Fitting a nanobody to a DUF4313 domain-containing protein

The site on this target, a DUF4313 domain-containing protein from Anaerobutyricum hallii, poses a problem of mixed chemistry. Its strands and loops set aromatic and aliphatic side chains among asparagines and acidic residues. A binder must cover the nonpolar surface while replacing the hydrogen bonds to water that polar groups lose on burial.

The target sequence is: MNNKFTYTFLGNQYVLEIYKTSYINNGNLAISAVISETQESFDILTVNVDDLPYGMACLDTNNLPGIYEALMEAGLIYETGFTMKSGFNTYPVALFNVDELPELEVQN

The starting binder, a nanobody of 114 residues, is: QVQLVESGGGLVQVGGSLRLSCVVSGSVPSSYDTGWYRQAPGKRREMVADIQSNGSIIYAGSVKGRFTISRDNAKKTSYLQMNNVKPEDTGVYYCRLRDGGTYWGQGTQVTVSS

Structure prediction before any mutation:
């Protein structure tokens, strides 16, 4: 299962691992990233705007410049050609291969 | 300058409850996402909960059903209600704000005792 990609943020290069979860509000797909080397939480890569078919998610390109391109380059997302607006921001909608992504771990 | 000030940390018994607050002050952005992260001794900082400006919420699986994040936009404050706390919830809790950049609070200590 390939869930890793390289991403440069604020001049630092990270190897990130992505995990799937969901927004409690509407069940939309959410993607969480951790730093592969340290396992420290990096960020939530998605933005919940409005209902999408499962497997699709808006990417947070406002807070994470270049994240769409980094995920595309790694082969982790497919282009949909759609965008969504929320406030003053426009977010690209991407399709994830969710069956091949690990769940964000549940600890009891 | 944006400042984040956490409060409400302290000692809490297993099974007990504690409420953390994070006040945003200074040059506060018109729209922002905010969340809570924690770091236990000898462990990595992990996401606990995130809440978008539109109220959309994610929880870490380890706290789902026990913790509740909320926000009061008029007061520029976010809250983390911690219920049924466990020893593994011990750590420093950090407030985070995102608005195209990232800001962190200084942290507030939570210690769960038996």
């Amino acid at each position: 299962m390939n869930n890793k990609f390289t991403y440069t943020f604020l001049g630092n290069q990270y190897v990130l691992e992505i995990y799937k979860t969901s927004y409690i509000n509407n069940g939309n797909l959410a993607i969480s990233a951790v730093i592969s080397e340290t396992q420290e939480s990096f960020d939530i890569l998605t933005v919940n705007v409005d209902d999408l078919p499962y497997g699709m998610a808006c990417l947070d390109t406002n807070n994470l410049p270049g994240i769409y391109e980094a995920l595309m380059e790694a082969g982790l997302i497919y282009e949909t050609g759609f965008t969504m607006k929320s406030g003053f921001n426009t977010y690209p909608v991407a399709l994830f291969n969710v069956d091949e992504l690990p769940e964000l771990e549940v600890q009891n | 300058q944006v400042q984040l000030v956490e409060s409400g940390g302290g000692l809490v018994q297993v099974g007990g409850s504690l409420r953390l607050s994070c006040v945003v002050s200074g040059s506060v952005p018109s729209s922002y996402d905010t969340g809570w992260y924690r770091q236990a001794p000898g462990k990595r900082r992990e996401m606990v909960a995130d809440i978008q400006s539109n109220g959309s919420i994610i929880y870490a699986g380890s706290v789902k059903g026990r913790f509740t994040i909320s926000r009061d936009n008029a007061k520029k404050t976010s809250y983390l209600q911690m219920n049924n706390v466990k020893p593994e919830d011990t750590g420093v809790y950090y407030c985070r704000l995102r608005d195209g950049g990232t800001y962190w609070g200084q942290g507030t200590q939570v210690t769960v005792s038996s």

Residues are numbered sequentially along each chain, with no antibody numbering scheme. All structures and changes in binding come from computational prediction, and none is measured.

In the starting model, the binder's CDR2 loop lies against target Y23, I24, N25 and N48 and their neighbours. Its framework meets target T38 to S41, and its CDR3 loop faces target D43, D60 and N63. Each candidate is made from the baseline, the best design so far, and compared with it.

The complex between the target and the Q52V candidate is predicted to hold together far less tightly than the baseline. Binder Q52, in CDR2, rests against target V47 and N48 and hydrogen bonds to the N48 backbone. Valine is shorter and its side chain cannot make that bond, which may explain why no reliable binding arrangement emerges.

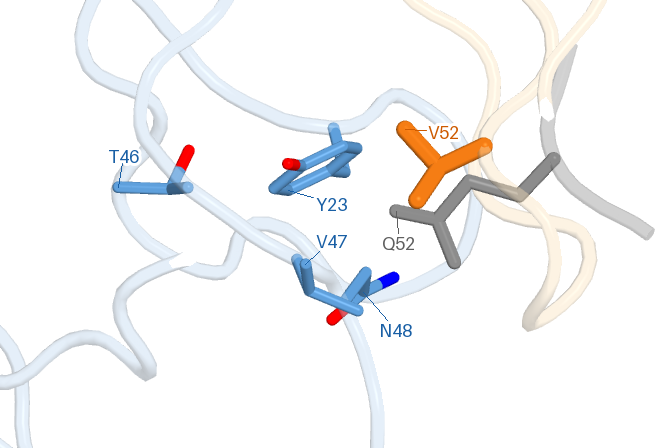
Q52V is overlaid on the baseline pose near target Y23, V47 and N48, with the old side chain gray, the new one orange and target residues blue. Each close-up shows one of several predicted models, with close polar atoms joined by dashes; the text goes by what most predictions agree on, which may be fewer bonds.

The modelled interaction made by Q52W loses much of the baseline's strength. Tryptophan offers a hydrogen bond donor, but on a broad, rigid ring that probably fits poorly where glutamine meets target V47 and N48. The binder cannot be placed with confidence.

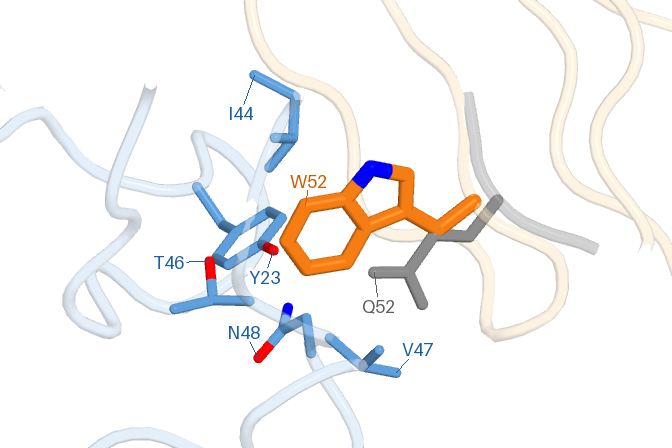
Q52W is overlaid on the baseline pose beside target Y23, I44, V47 and N48.

With R96N in place in CDR3, the binder is predicted to fall far short of the baseline. Binder R96 forms a salt bridge with target D43, whereas the short, neutral asparagine finds no lasting partner. The binder also shifts, and its framework R44 loses contact with target T38 and E40. The charge pair thus seems to help orient the whole nanobody.

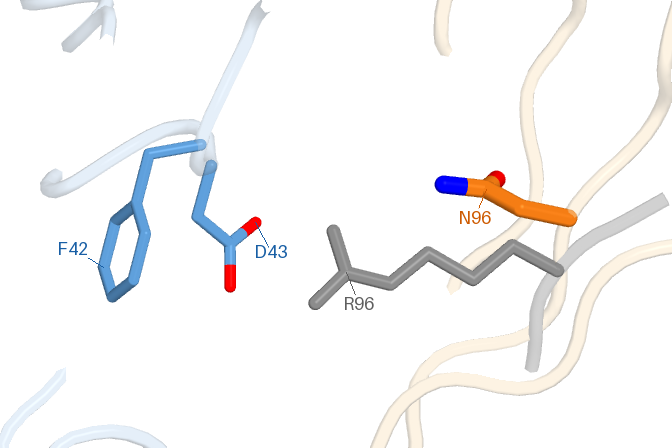
R96N is shown with target F42 and D43.

Predicted affinity for Q52R is severely compromised, and the binding geometry becomes uncertain. Arginine can donate hydrogen bonds, but it is longer than glutamine and carries a charge. A donor alone is apparently not enough to preserve the contact with the target's N48 backbone.

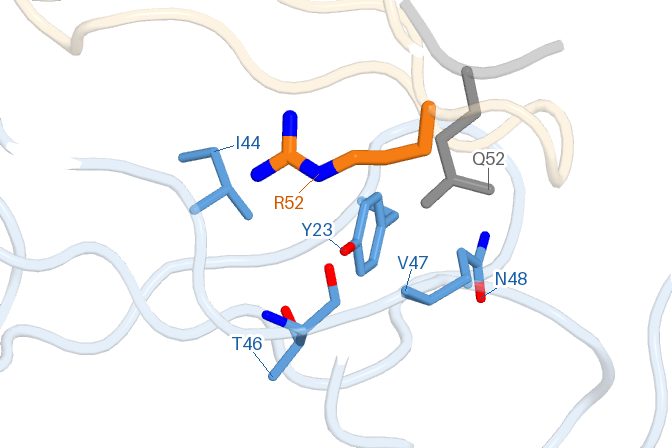
Q52R is laid onto the baseline pose near target Y23, I44, V47 and N48.

The I58F candidate is predicted to bind far less tightly than the baseline. Binder I58, in CDR2, sits against a nonpolar patch formed by target Y23, A30 and I44. Phenylalanine is also hydrophobic, yet it gives no dependable pose, suggesting that the patch lacks room for a ring.

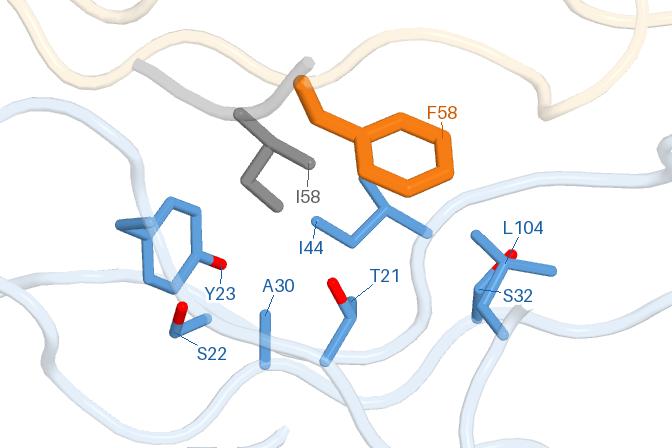
I58F is shown among target residues including Y23, A30 and I44.

The computed interaction made by I58V gains strength over the baseline. Valine, one carbon smaller, keeps the contact with target Y23 and gives up those with A30 and I44. Fewer contacts do not explain a gain, although a smaller side chain may let CDR2 settle more comfortably. I58V is carried forward.

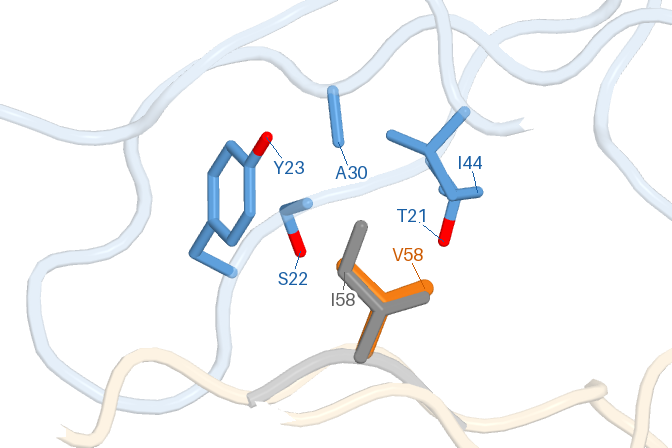
I58V is shown with target Y23, A30 and I44.

With S56L in place, the binder is expected to underperform the new baseline by a wide margin. Binder S56, in CDR2, nestles against target Y23 and N48 and hydrogen bonds to N48. Leucine removes the hydroxyl and adds bulk, and either change could account for the lack of a convincing complex.

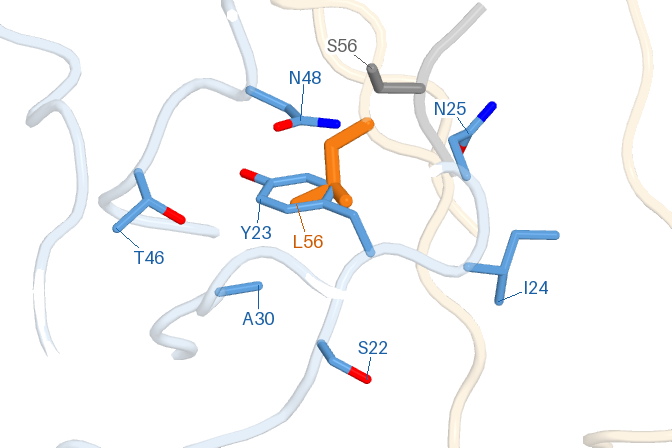
S56L is overlaid on the baseline pose near target Y23, N25 and N48.

Predicted affinity for Q52Y drops sharply, with no trustworthy placement of the binder. Tyrosine carries its hydroxyl at the far end of a stiff ring, probably too far out to replace glutamine's bond to the backbone of target N48.

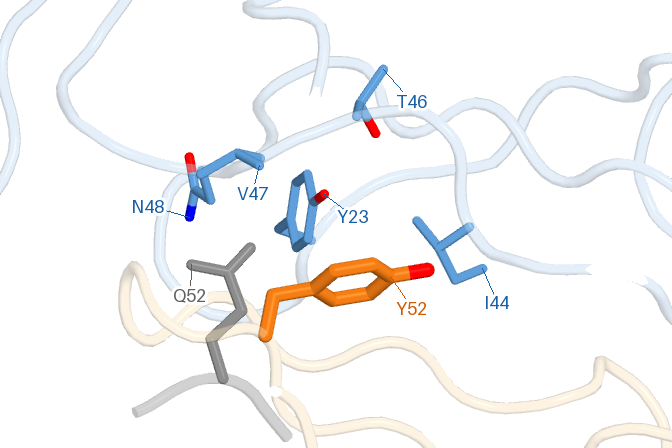
Q52Y is laid onto the baseline pose beside target Y23, I44, V47 and N48.

The complex with the S56T candidate is modelled as far weaker than the baseline, and its geometry is unresolved. Threonine retains a hydroxyl that could in principle bond to target N48, but adds a branching methyl group. The space beside target Y23 and N48 therefore seems sensitive to shape as well as polarity.

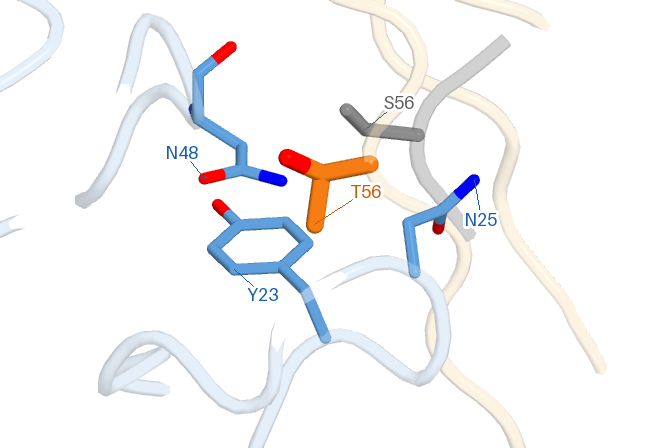
S56T is overlaid on the baseline pose with target Y23, N25 and N48.

The interaction made by Q52N is predicted to lose a great deal of strength against the baseline. Asparagine keeps glutamine's amide on a chain one methylene shorter, yet yields no reliable pose. Reach probably matters here, since the amide must extend to the target's N48 backbone.

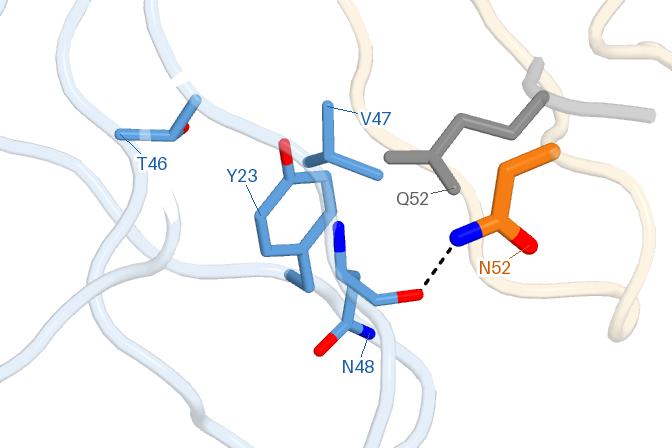
Q52N is shown with target Y23, T46, V47 and N48.

With I57M in place in CDR2, the binder is predicted to outbind the baseline. Both residues lie against target I24 and use their backbone to hydrogen bond with target I24 and N25. These unchanged contacts leave the gain unexplained, though flexible methionine may adapt better to the surface of I24. I57M joins I58V in the baseline.

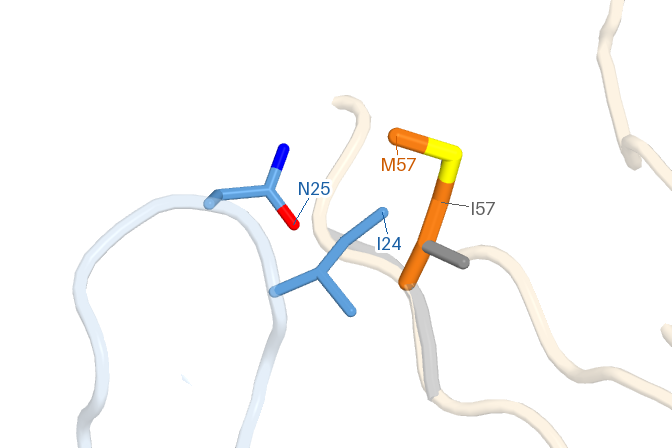
I57M is shown beside target I24 and N25.

Predicted affinity for V58I, which restores the starting residue, is reduced. Isoleucine regains target A30 and I44 in addition to Y23, but touching more of the target again brings no benefit. The preference for valine holds with either isoleucine or methionine at binder position 57, and V58 stays.

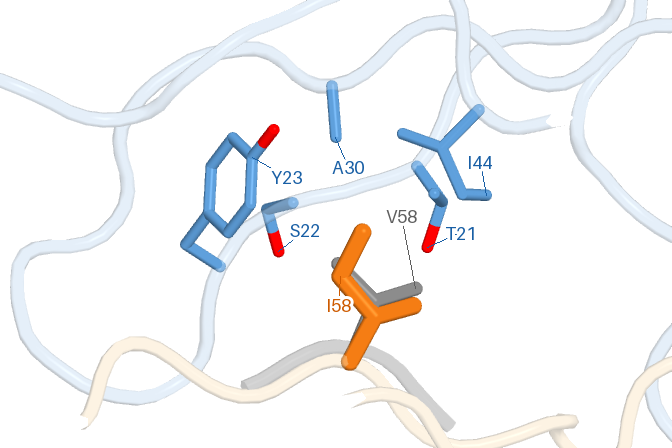
V58I is shown with target Y23, A30 and I44.

The M57H candidate is expected to bind far less tightly than the baseline. Histidine keeps the packing and backbone pairing with target I24, but binder residues 55 and 57 both lose their backbone hydrogen bonds to target N25. Binder S56 bonds to N25 instead, and binder D50 and V58 reach target I44. These additions apparently cannot offset the lost bonds and a more polar side chain beside I24.

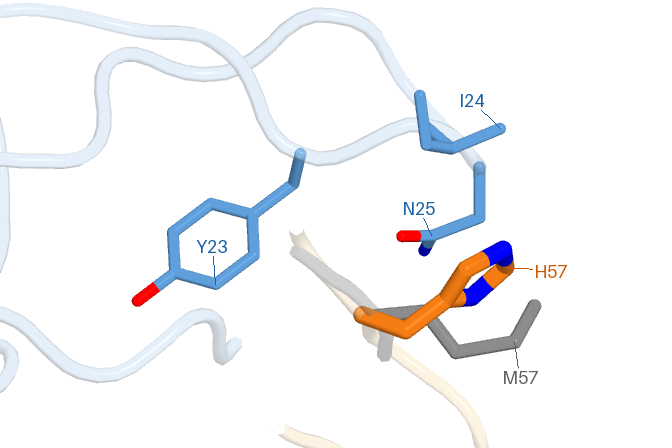
M57H is shown with target Y23, I24 and N25.

The modelled interaction made by T102D, in CDR3, is stronger than that of the baseline. Threonine and aspartate alike only graze target F9, and elsewhere binder R98 loses its salt bridge to target D60. The contacts do not account for the improvement, which might reflect an indirect effect on the loop. T102D is carried forward.

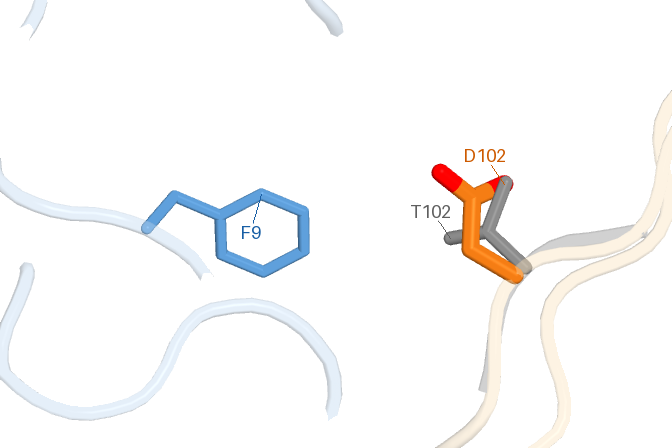
T102D is shown near target F9.

With D99R in place, the binder is predicted to underperform the baseline. Binder D99, in CDR3, only brushes target N62 and N63, while arginine forms a salt bridge with target D60 and leans on N63. Binder D50 also gains contact with target I44. However, binder G100 loses its backbone hydrogen bond to target N63, and binder R45 its packing against target E40. The new charge pair seems to cost more than it returns.

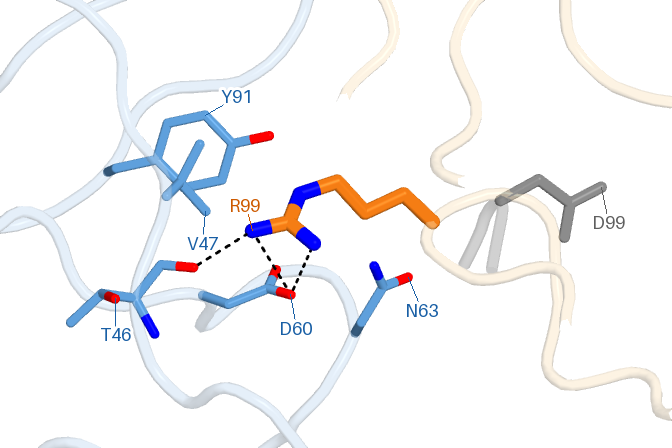
D99R is shown among target residues including D60 and N63.

Computed affinity for S56P is lower than the baseline's. Proline touches target Y23 and N48 but lacks serine's hydrogen bond to N48. Binder D33 and R98 gain contacts with target N63, and binder Q52 with target Y23. Against this, binder G55 and M57 lose their backbone bonds to target N25, and M57 its packing on target I24. Proline's constrained backbone plausibly reshapes this part of CDR2, and serine is retained.

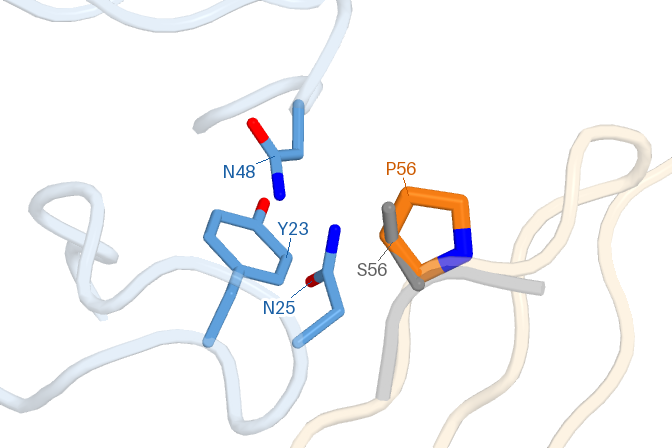
S56P is shown with target Y23, N25 and N48.

The best design overall combines I57M, I58V and T102D, and is predicted to bind far better than the starting nanobody, with a confidently modelled interface.

Its sequence is: QVQLVESGGGLVQVGGSLRLSCVVSGSVPSSYDTGWYRQAPGKRREMVADIQSNGSMVYAGSVKGRFTISRDNAKKTSYLQMNNVKPEDTGVYYCRLRDGGDYWGQGTQVTVSS

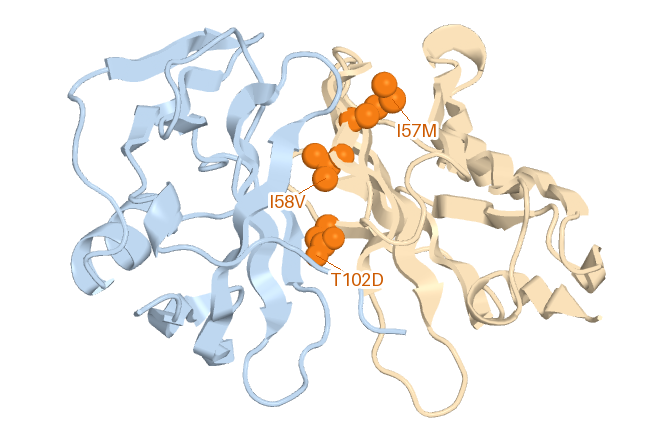
The final complex is shown with the target pale blue, the binder pale orange and the side chains changed by I57M, I58V and T102D as orange spheres.

For this target, the predictions favor a closely fitted CDR2. Binder position 52 calls for glutamine to reach the target's N48 backbone, since shorter, aromatic and positively charged replacements all fare much worse. Position 56 does best with a small, polar serine beside target N48, ahead of leucine, threonine or proline. Position 57 favors flexible, nonpolar methionine over isoleucine or histidine against target I24, and position 58 favors compact valine against target Y23.

Beyond CDR2, the favored design pairs binder R96 and R98 with target D43, keeps its framework against target T38 to S41, and carries aspartate at the peripheral position 102. Of those two arginines, only R96 is tested by mutation, and its long, charged side chain appears important. The predictions argue against removing it, against adding bulk at binder positions 56 and 58, and against gaining new contacts at the expense of the binder's backbone hydrogen bonds to target N25 and N63.